Engineer: The target is an (S)-ureidoglycine aminohydrolase cupin domain-containing protein from Hyphomicrobiales.
Target sequence: MTMPIFNIADDIDLTPAMPAQGREGGSYRRQIWQDSTENGTIVAVWKAEPGIYNYPGRDLEETFVVVEGEAIYSQADETPVTIGPGTIVSIARGVPSRLEILSPFRKLATVIPKP
Starting nanobody: QVQLAETGGGLVQPGGARTLSCAASESIFKTYIMGWYRQAPGKPRELVAEIFPLGFTNYGDSLKGRFTISRDNAANTVNLQMNNLAPEDTALYYCNARRKTYRKAYDYWGQGTQVTVSS

Predicted starting complex, target first:
Amino acid sequence: MTMPIFNIADDIDLTPAMPAQGREGGSYRRQIWQDSTENGTIVAVWKAEPGIYNYPGRDLEETFVVVEGEAIYSQADETPVTIGPGTIVSIARGVPSRLEILSPFRKLATVIPKP
Amino acid sequence: QVQLAETGGGLVQPGGARTLSCAASESIFKTYIMGWYRQAPGKPRELVAEIFPLGFTNYGDSLKGRFTISRDNAANTVNLQMNNLAPEDTALYYCNARRKTYRKAYDYWGQGTQVTVSS
């Protein structure tokens, strides 16, 4: 059994691109790990160019840490907050959010699609 | 130190139009939420409109449609187009630039520019 080891700074192959549903601009997600159990937990590095990324309330939970770049982030109608490297964000199931990416951006995200 | 330079105020007839402009440094313009607030005599300061670095906008209640906020990236200005002005719009209009991080909030104001709508 080979232990998967990655560096967050590793070059991410953007081919094929994986546009995020309901979002604008170029983005790419590289899945690092997927739980083969019933919940289907995903760990991924998400890379995006500057742009506006709107997320409807999704049937999933997400926690991410910003690794590179700066964005203005808000959940629902909460006060927008500028986030950058080291910032951790937790997104509850069903909560809409908006990520306005101001510079080339990377995040490490854990996504739990099933309760 | 942050400098916000407001222009465009003055006297206007009811039903008239006016454009306010706020210039900021490139770094403020590219990273801060910028906007316009107003304060009439004896009233609290209220949001008129704000605009995010990439163009997302919010407006104060009942002002959308008459007032439009926009960005001019070549001039590093945020502009407020005000249409169908009424005496109730008479106020000191302030440019604002704000940015909030997890640890700190930055909130800068211009000196204000007076708009007076004579009846």

Analyst: Every structure and effect here comes from a computed prediction, with nothing measured in a lab.

Engineer: Numbering each chain sequentially, what do the binder substitutions I33L, F56Y and R99G do?

Analyst: They are predicted to weaken binding greatly. In the baseline, the best design so far, binder Ile33 rests on target Pro80 and binder Phe56 on target Arg98. Glycine removes binder Arg99's salt bridge to target Glu70, a plausible cost, but the three effects can't be separated.

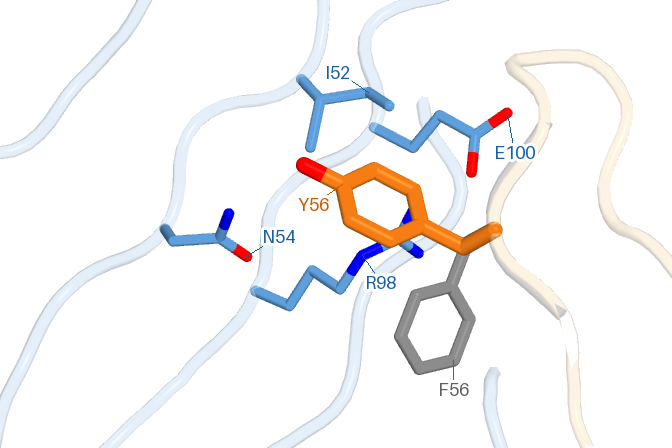
F56Y near target Arg98 and Glu100, with the old side chain gray, the new one orange and target residues blue. Here and below, any dashes link polar atoms that lie close in one sampled model; some don't hold up in repeat predictions, and the text doesn't count them.

Engineer: What about F52H alone?

Analyst: Predicted affinity is far lower. Phe52, in the binder's CDR2 loop, lies against target Ile72, Pro80 and Glu100. The smaller, more polar histidine may cover that patch less well in this baseline, though the candidate has no reliable placement to confirm it.

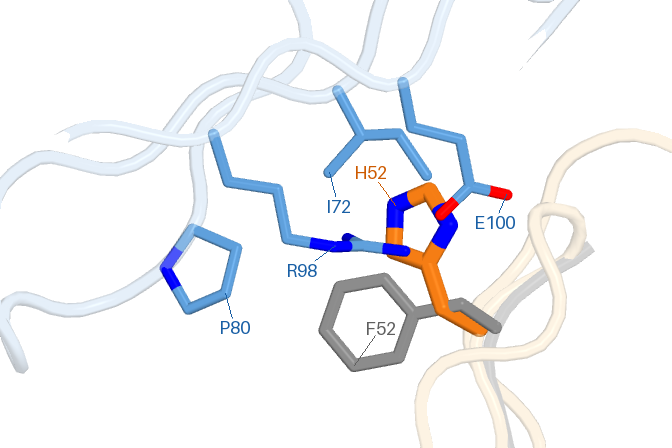
F52H beside target Ile72, Pro80 and Glu100.

Engineer: And K30W with F56E?

Analyst: The pair is predicted to impair binding severely. Binder Lys30, in CDR1, only grazes target Leu102. Glutamate at 56 might seem a partner for target Arg98, but target Glu100 is also nearby and could repel it.

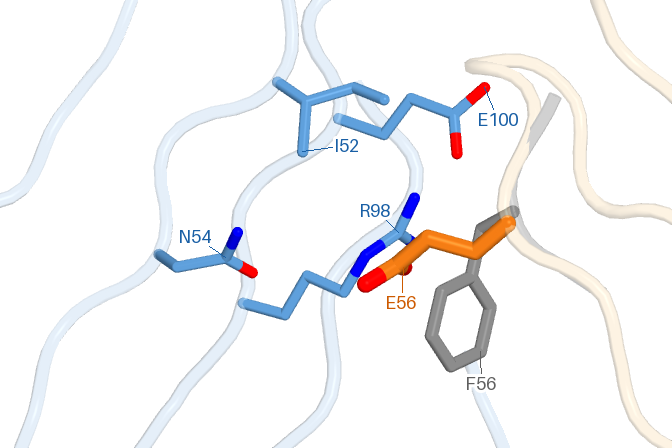
F56E near target Ile52, Arg98 and Glu100.

Engineer: How do P53I, T57A and K100A fare?

Analyst: They are predicted to be very harmful. Binder Pro53 sits against target Ile72 and Leu102, while binder Thr57 makes no lasting contact. Binder Lys100 leans on target Val81 and shares a backbone hydrogen bond with target Thr82. Alanine could keep that bond, so lost packing or the loss of proline's rigidity seems the likelier cause.

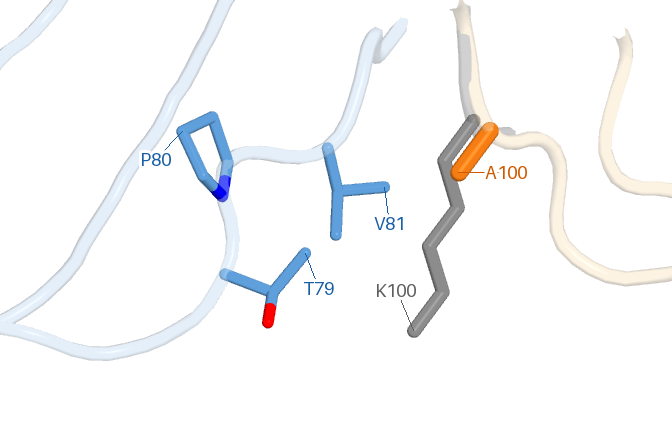
K100A beside target Thr79, Pro80 and Val81.

Engineer: What happens with F56L and T101R?

Analyst: Together they are predicted to diminish binding sharply. Leucine removes the flat ring lying on target Arg98. Arginine puts a long, charged chain where binder Thr101 just brushes target Val81 and Thr82. Either could be responsible.

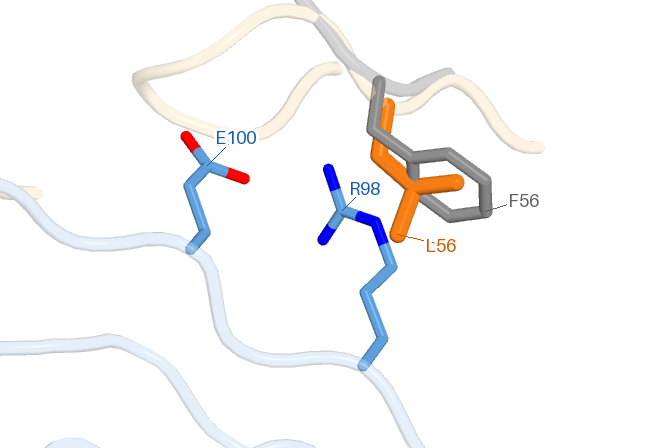
F56L near target Arg98 and Glu100.

Engineer: And T101Q by itself?

Analyst: That is predicted to weaken binding greatly, which the threonine's faint contacts don't explain. Its compact, branched shape may help hold the binder's CDR3 loop in position.

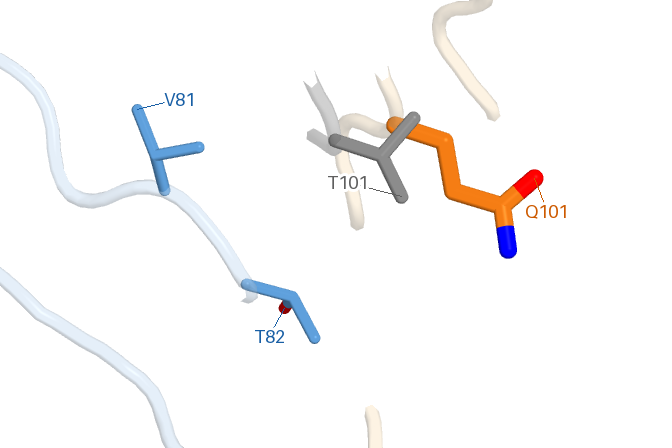
T101Q beside target Val81 and Thr82.

Engineer: What about K30F, L54I and F56L?

Analyst: Predicted affinity is much lower. Binder Leu54 nestles among target Gly51, Ile52, Glu100 and Leu102, with a backbone hydrogen bond to that glutamate. Reshaping such a well-connected residue could be costly, although the other substitutions may contribute.

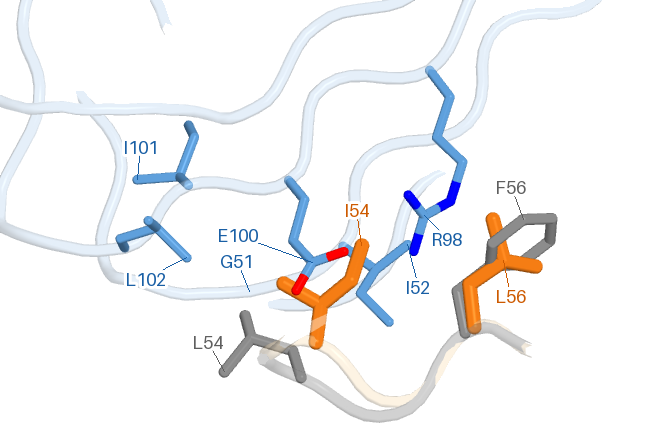
L54I and F56L among target Gly51, Ile52, Arg98, Glu100 and Leu102.

Engineer: How does F56R with R99M do?

Analyst: This candidate is predicted to be very harmful. Methionine can't form the salt bridge to target Glu70, and arginine at 56 brings positive charge near target Arg98. Both may matter, but the new arrangement is too uncertain to tell.

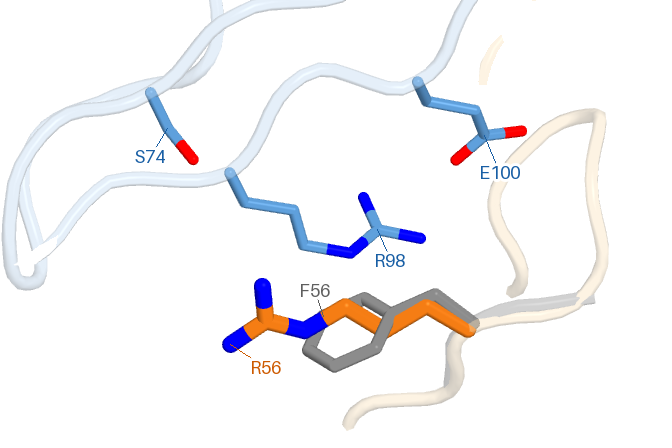
F56R near target Ser74, Arg98 and Glu100.

Engineer: And I33Q, F56A and T101V?

Analyst: They are predicted to impair binding heavily. Glutamine offers a polar group to the nonpolar ring of target Pro80, and alanine removes most of the side chain that meets target Arg98. Valine keeps threonine's shape but loses its hydroxyl. Reduced packing is a reasonable guess.

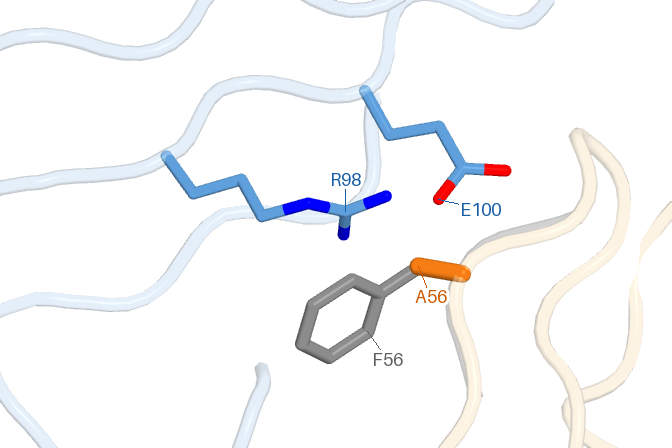
F56A beside target Arg98 and Glu100.

Engineer: What does L54I do alone?

Analyst: Predicted affinity is far lower. Isoleucine is as large and greasy as leucine but branches closer to the backbone. That suggests the surface around target Gly51, Ile52 and Leu102 selects for shape as well as hydrophobicity.

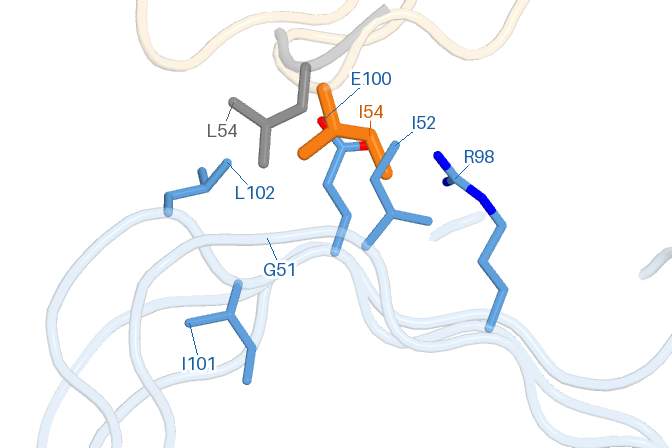
L54I among target Gly51, Ile52, Glu100 and Leu102.

Engineer: And F52K?

Analyst: It is predicted to diminish binding greatly. Lysine could in principle pair with target Glu100, but a flexible, charged chain probably makes a poor replacement for a ring beside target Ile72 and Pro80.

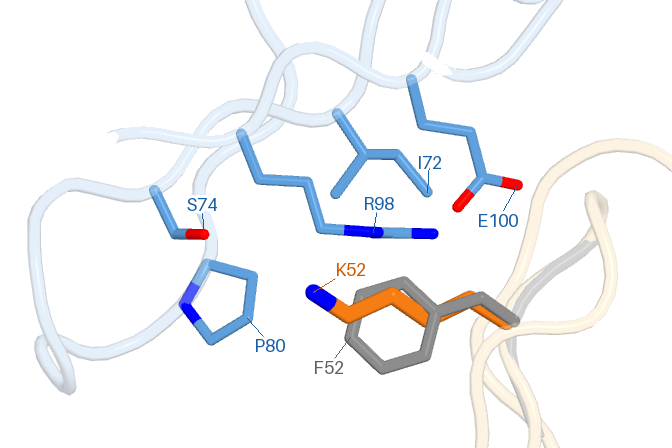
F52K near target Ile72, Pro80, Arg98 and Glu100.

Engineer: What about K100R?

Analyst: It is predicted to be harmless but brings no gain, so the starting design remains the baseline. Arginine loses the packing against target Val81 and keeps the backbone hydrogen bond with target Thr82, suggesting that the main chain matters more here.

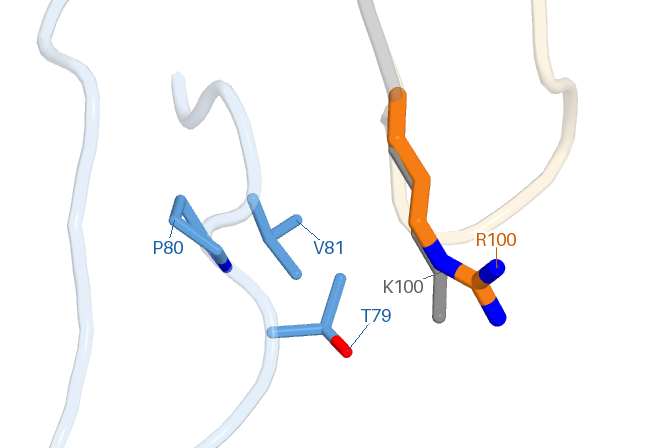
K100R beside target Thr79, Pro80 and Val81.

Engineer: How do T31Y, F52R and T101S fare?

Analyst: The set is predicted to weaken binding severely. Tyrosine adds bulk where binder Thr31 skims target Ile72 and Leu102, arginine replaces the ring at 52, and serine removes the branch at 101. Other substitutions at 52 and 101 are costly alone, so there are several suspects.

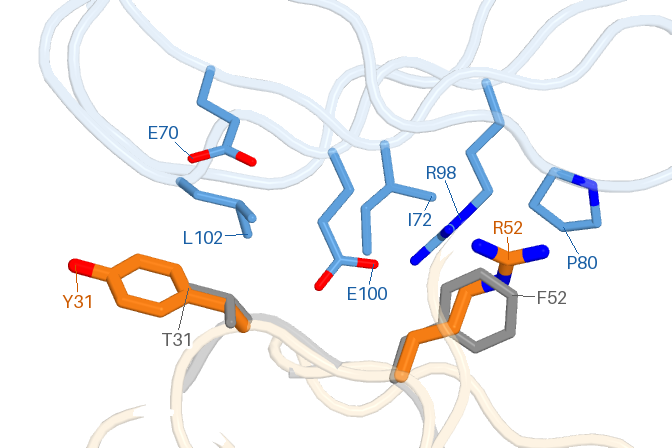
F52R and T31Y near target Ile72, Pro80, Glu100 and Leu102.

Engineer: And Y102L?

Analyst: It is predicted to improve binding and becomes the baseline. Binder Tyr102, in CDR3, only grazes target Val81, while leucine lightly touches target Val81, Thr82 and Thr87. The smaller side chain may settle more easily at this edge, but such faint contacts don't really explain the gain.

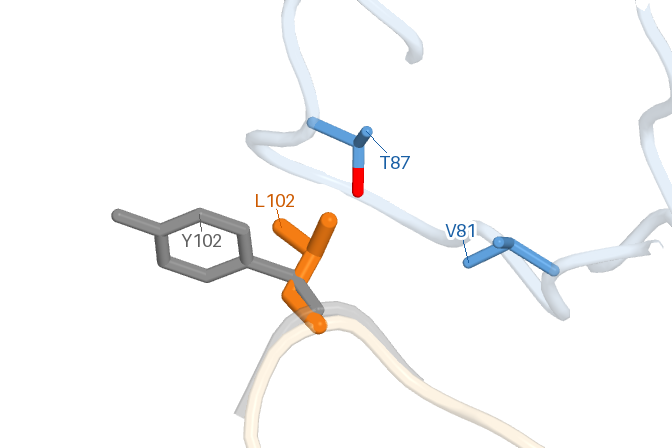
Y102L beside target Val81 and Thr87.

Engineer: What do F56I, R98Y and R103K do on that baseline?

Analyst: Predicted affinity is higher, and all three carry forward. Binder Ile56 keeps the contact with target Arg98 and adds one with target Ile52, a good hydrophobic match. Binder Tyr98 brushes target Thr79, where the arginine also skimmed target Pro80, and binder position 103 has no stable contact either way. The new packing may be the reason, but no candidate isolates it.

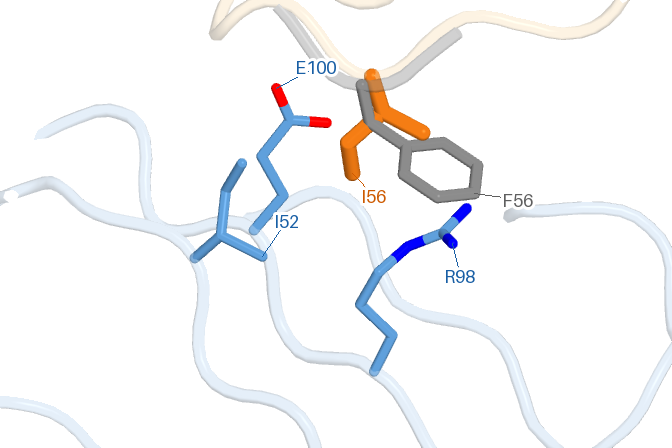
F56I near target Ile52, Arg98 and Glu100.

Engineer: What about R99W?

Analyst: It is predicted to be very harmful, so the baseline stands. Binder Arg99 pairs with target Glu70 and lies along target Thr82. Tryptophan is bulky and neutral, and since the glycine and methionine candidates also fare poorly, the positive charge probably matters.

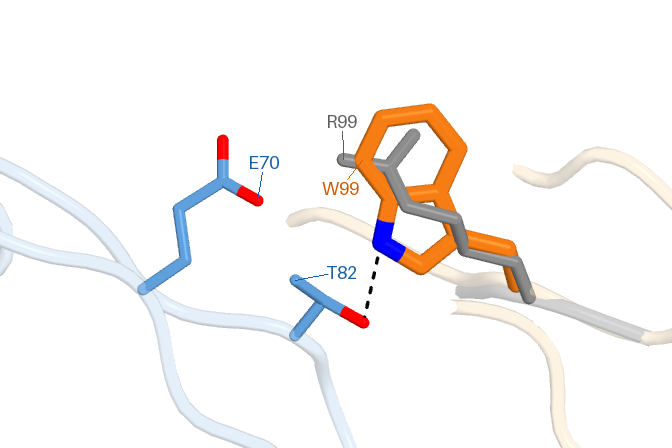
R99W beside target Glu70 and Thr82.

Engineer: And F52H with R99K?

Analyst: The pair is predicted to strengthen binding and joins the baseline. Binder Lys99 preserves both the salt bridge to target Glu70 and the contact with target Thr82. Binder His52 gives up target Ile72 and Pro80 but stays against target Glu100 and now hydrogen bonds to it. Binder Leu54 loses its backbone bond to that glutamate, binder Ile56 gains contact with it, and binder Thr31 settles onto target Leu102.

F52H alone is predicted to be very harmful in the starting design, so its effect appears to depend on Lys99, the substitutions already adopted, or both.

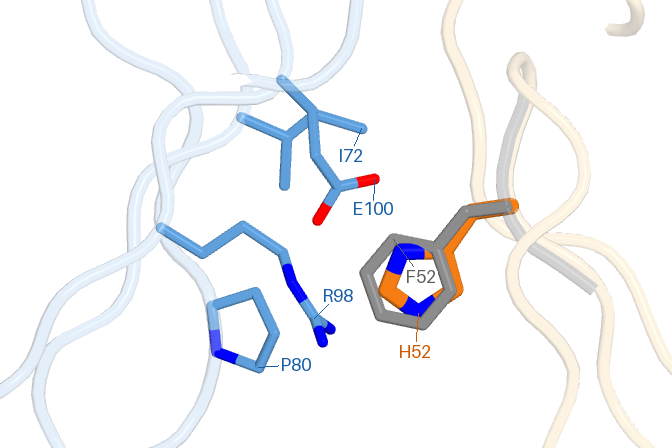
F52H near target Ile72, Pro80, Arg98 and Glu100.

Engineer: Which design is best overall?

Analyst: The one carrying F52H, F56I, R98Y, R99K, Y102L and R103K, with a confidently modelled interface and far higher predicted affinity than the start.
Final sequence: QVQLAETGGGLVQPGGARTLSCAASESIFKTYIMGWYRQAPGKPRELVAEIHPLGITNYGDSLKGRFTISRDNAANTVNLQMNNLAPEDTALYYCNAYKKTLKKAYDYWGQGTQVTVSS

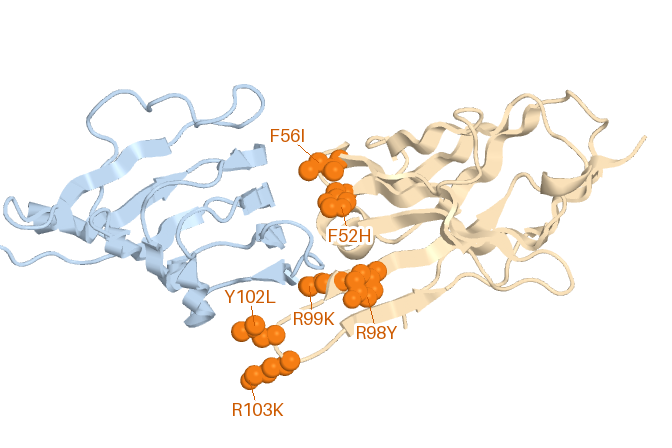
The final complex, with the target pale blue, the binder pale orange and side chains that differ from the start as orange spheres.

Engineer: What does this target want from a binder?

Analyst: The predictions favor close hydrophobic packing from CDR2 onto the target's strands and the adjoining Leu102. That means binder Pro53 against target Ile72 and Leu102, leucine at 54 over target Gly51 and Ile52, and isoleucine at 56 spanning target Ile52 and Arg98. Binder position 52 suits a ring, with histidine bonding to target Glu100 in the final combination.

In CDR3, they favor a positive charge at 99 for target Glu70 and a backbone at 100 placed to bond with target Thr82, with leucine preferred to tyrosine at 102. In CDR1, binder Thr31 and Ile33 add packing on target Leu102 and Pro80, respectively.

They disfavor isoleucine at binder position 54, long charged chains at 52, neutral residues at 99 and glutamine at 101. A substitution predicted to be harmful on one baseline can still belong in a better combination.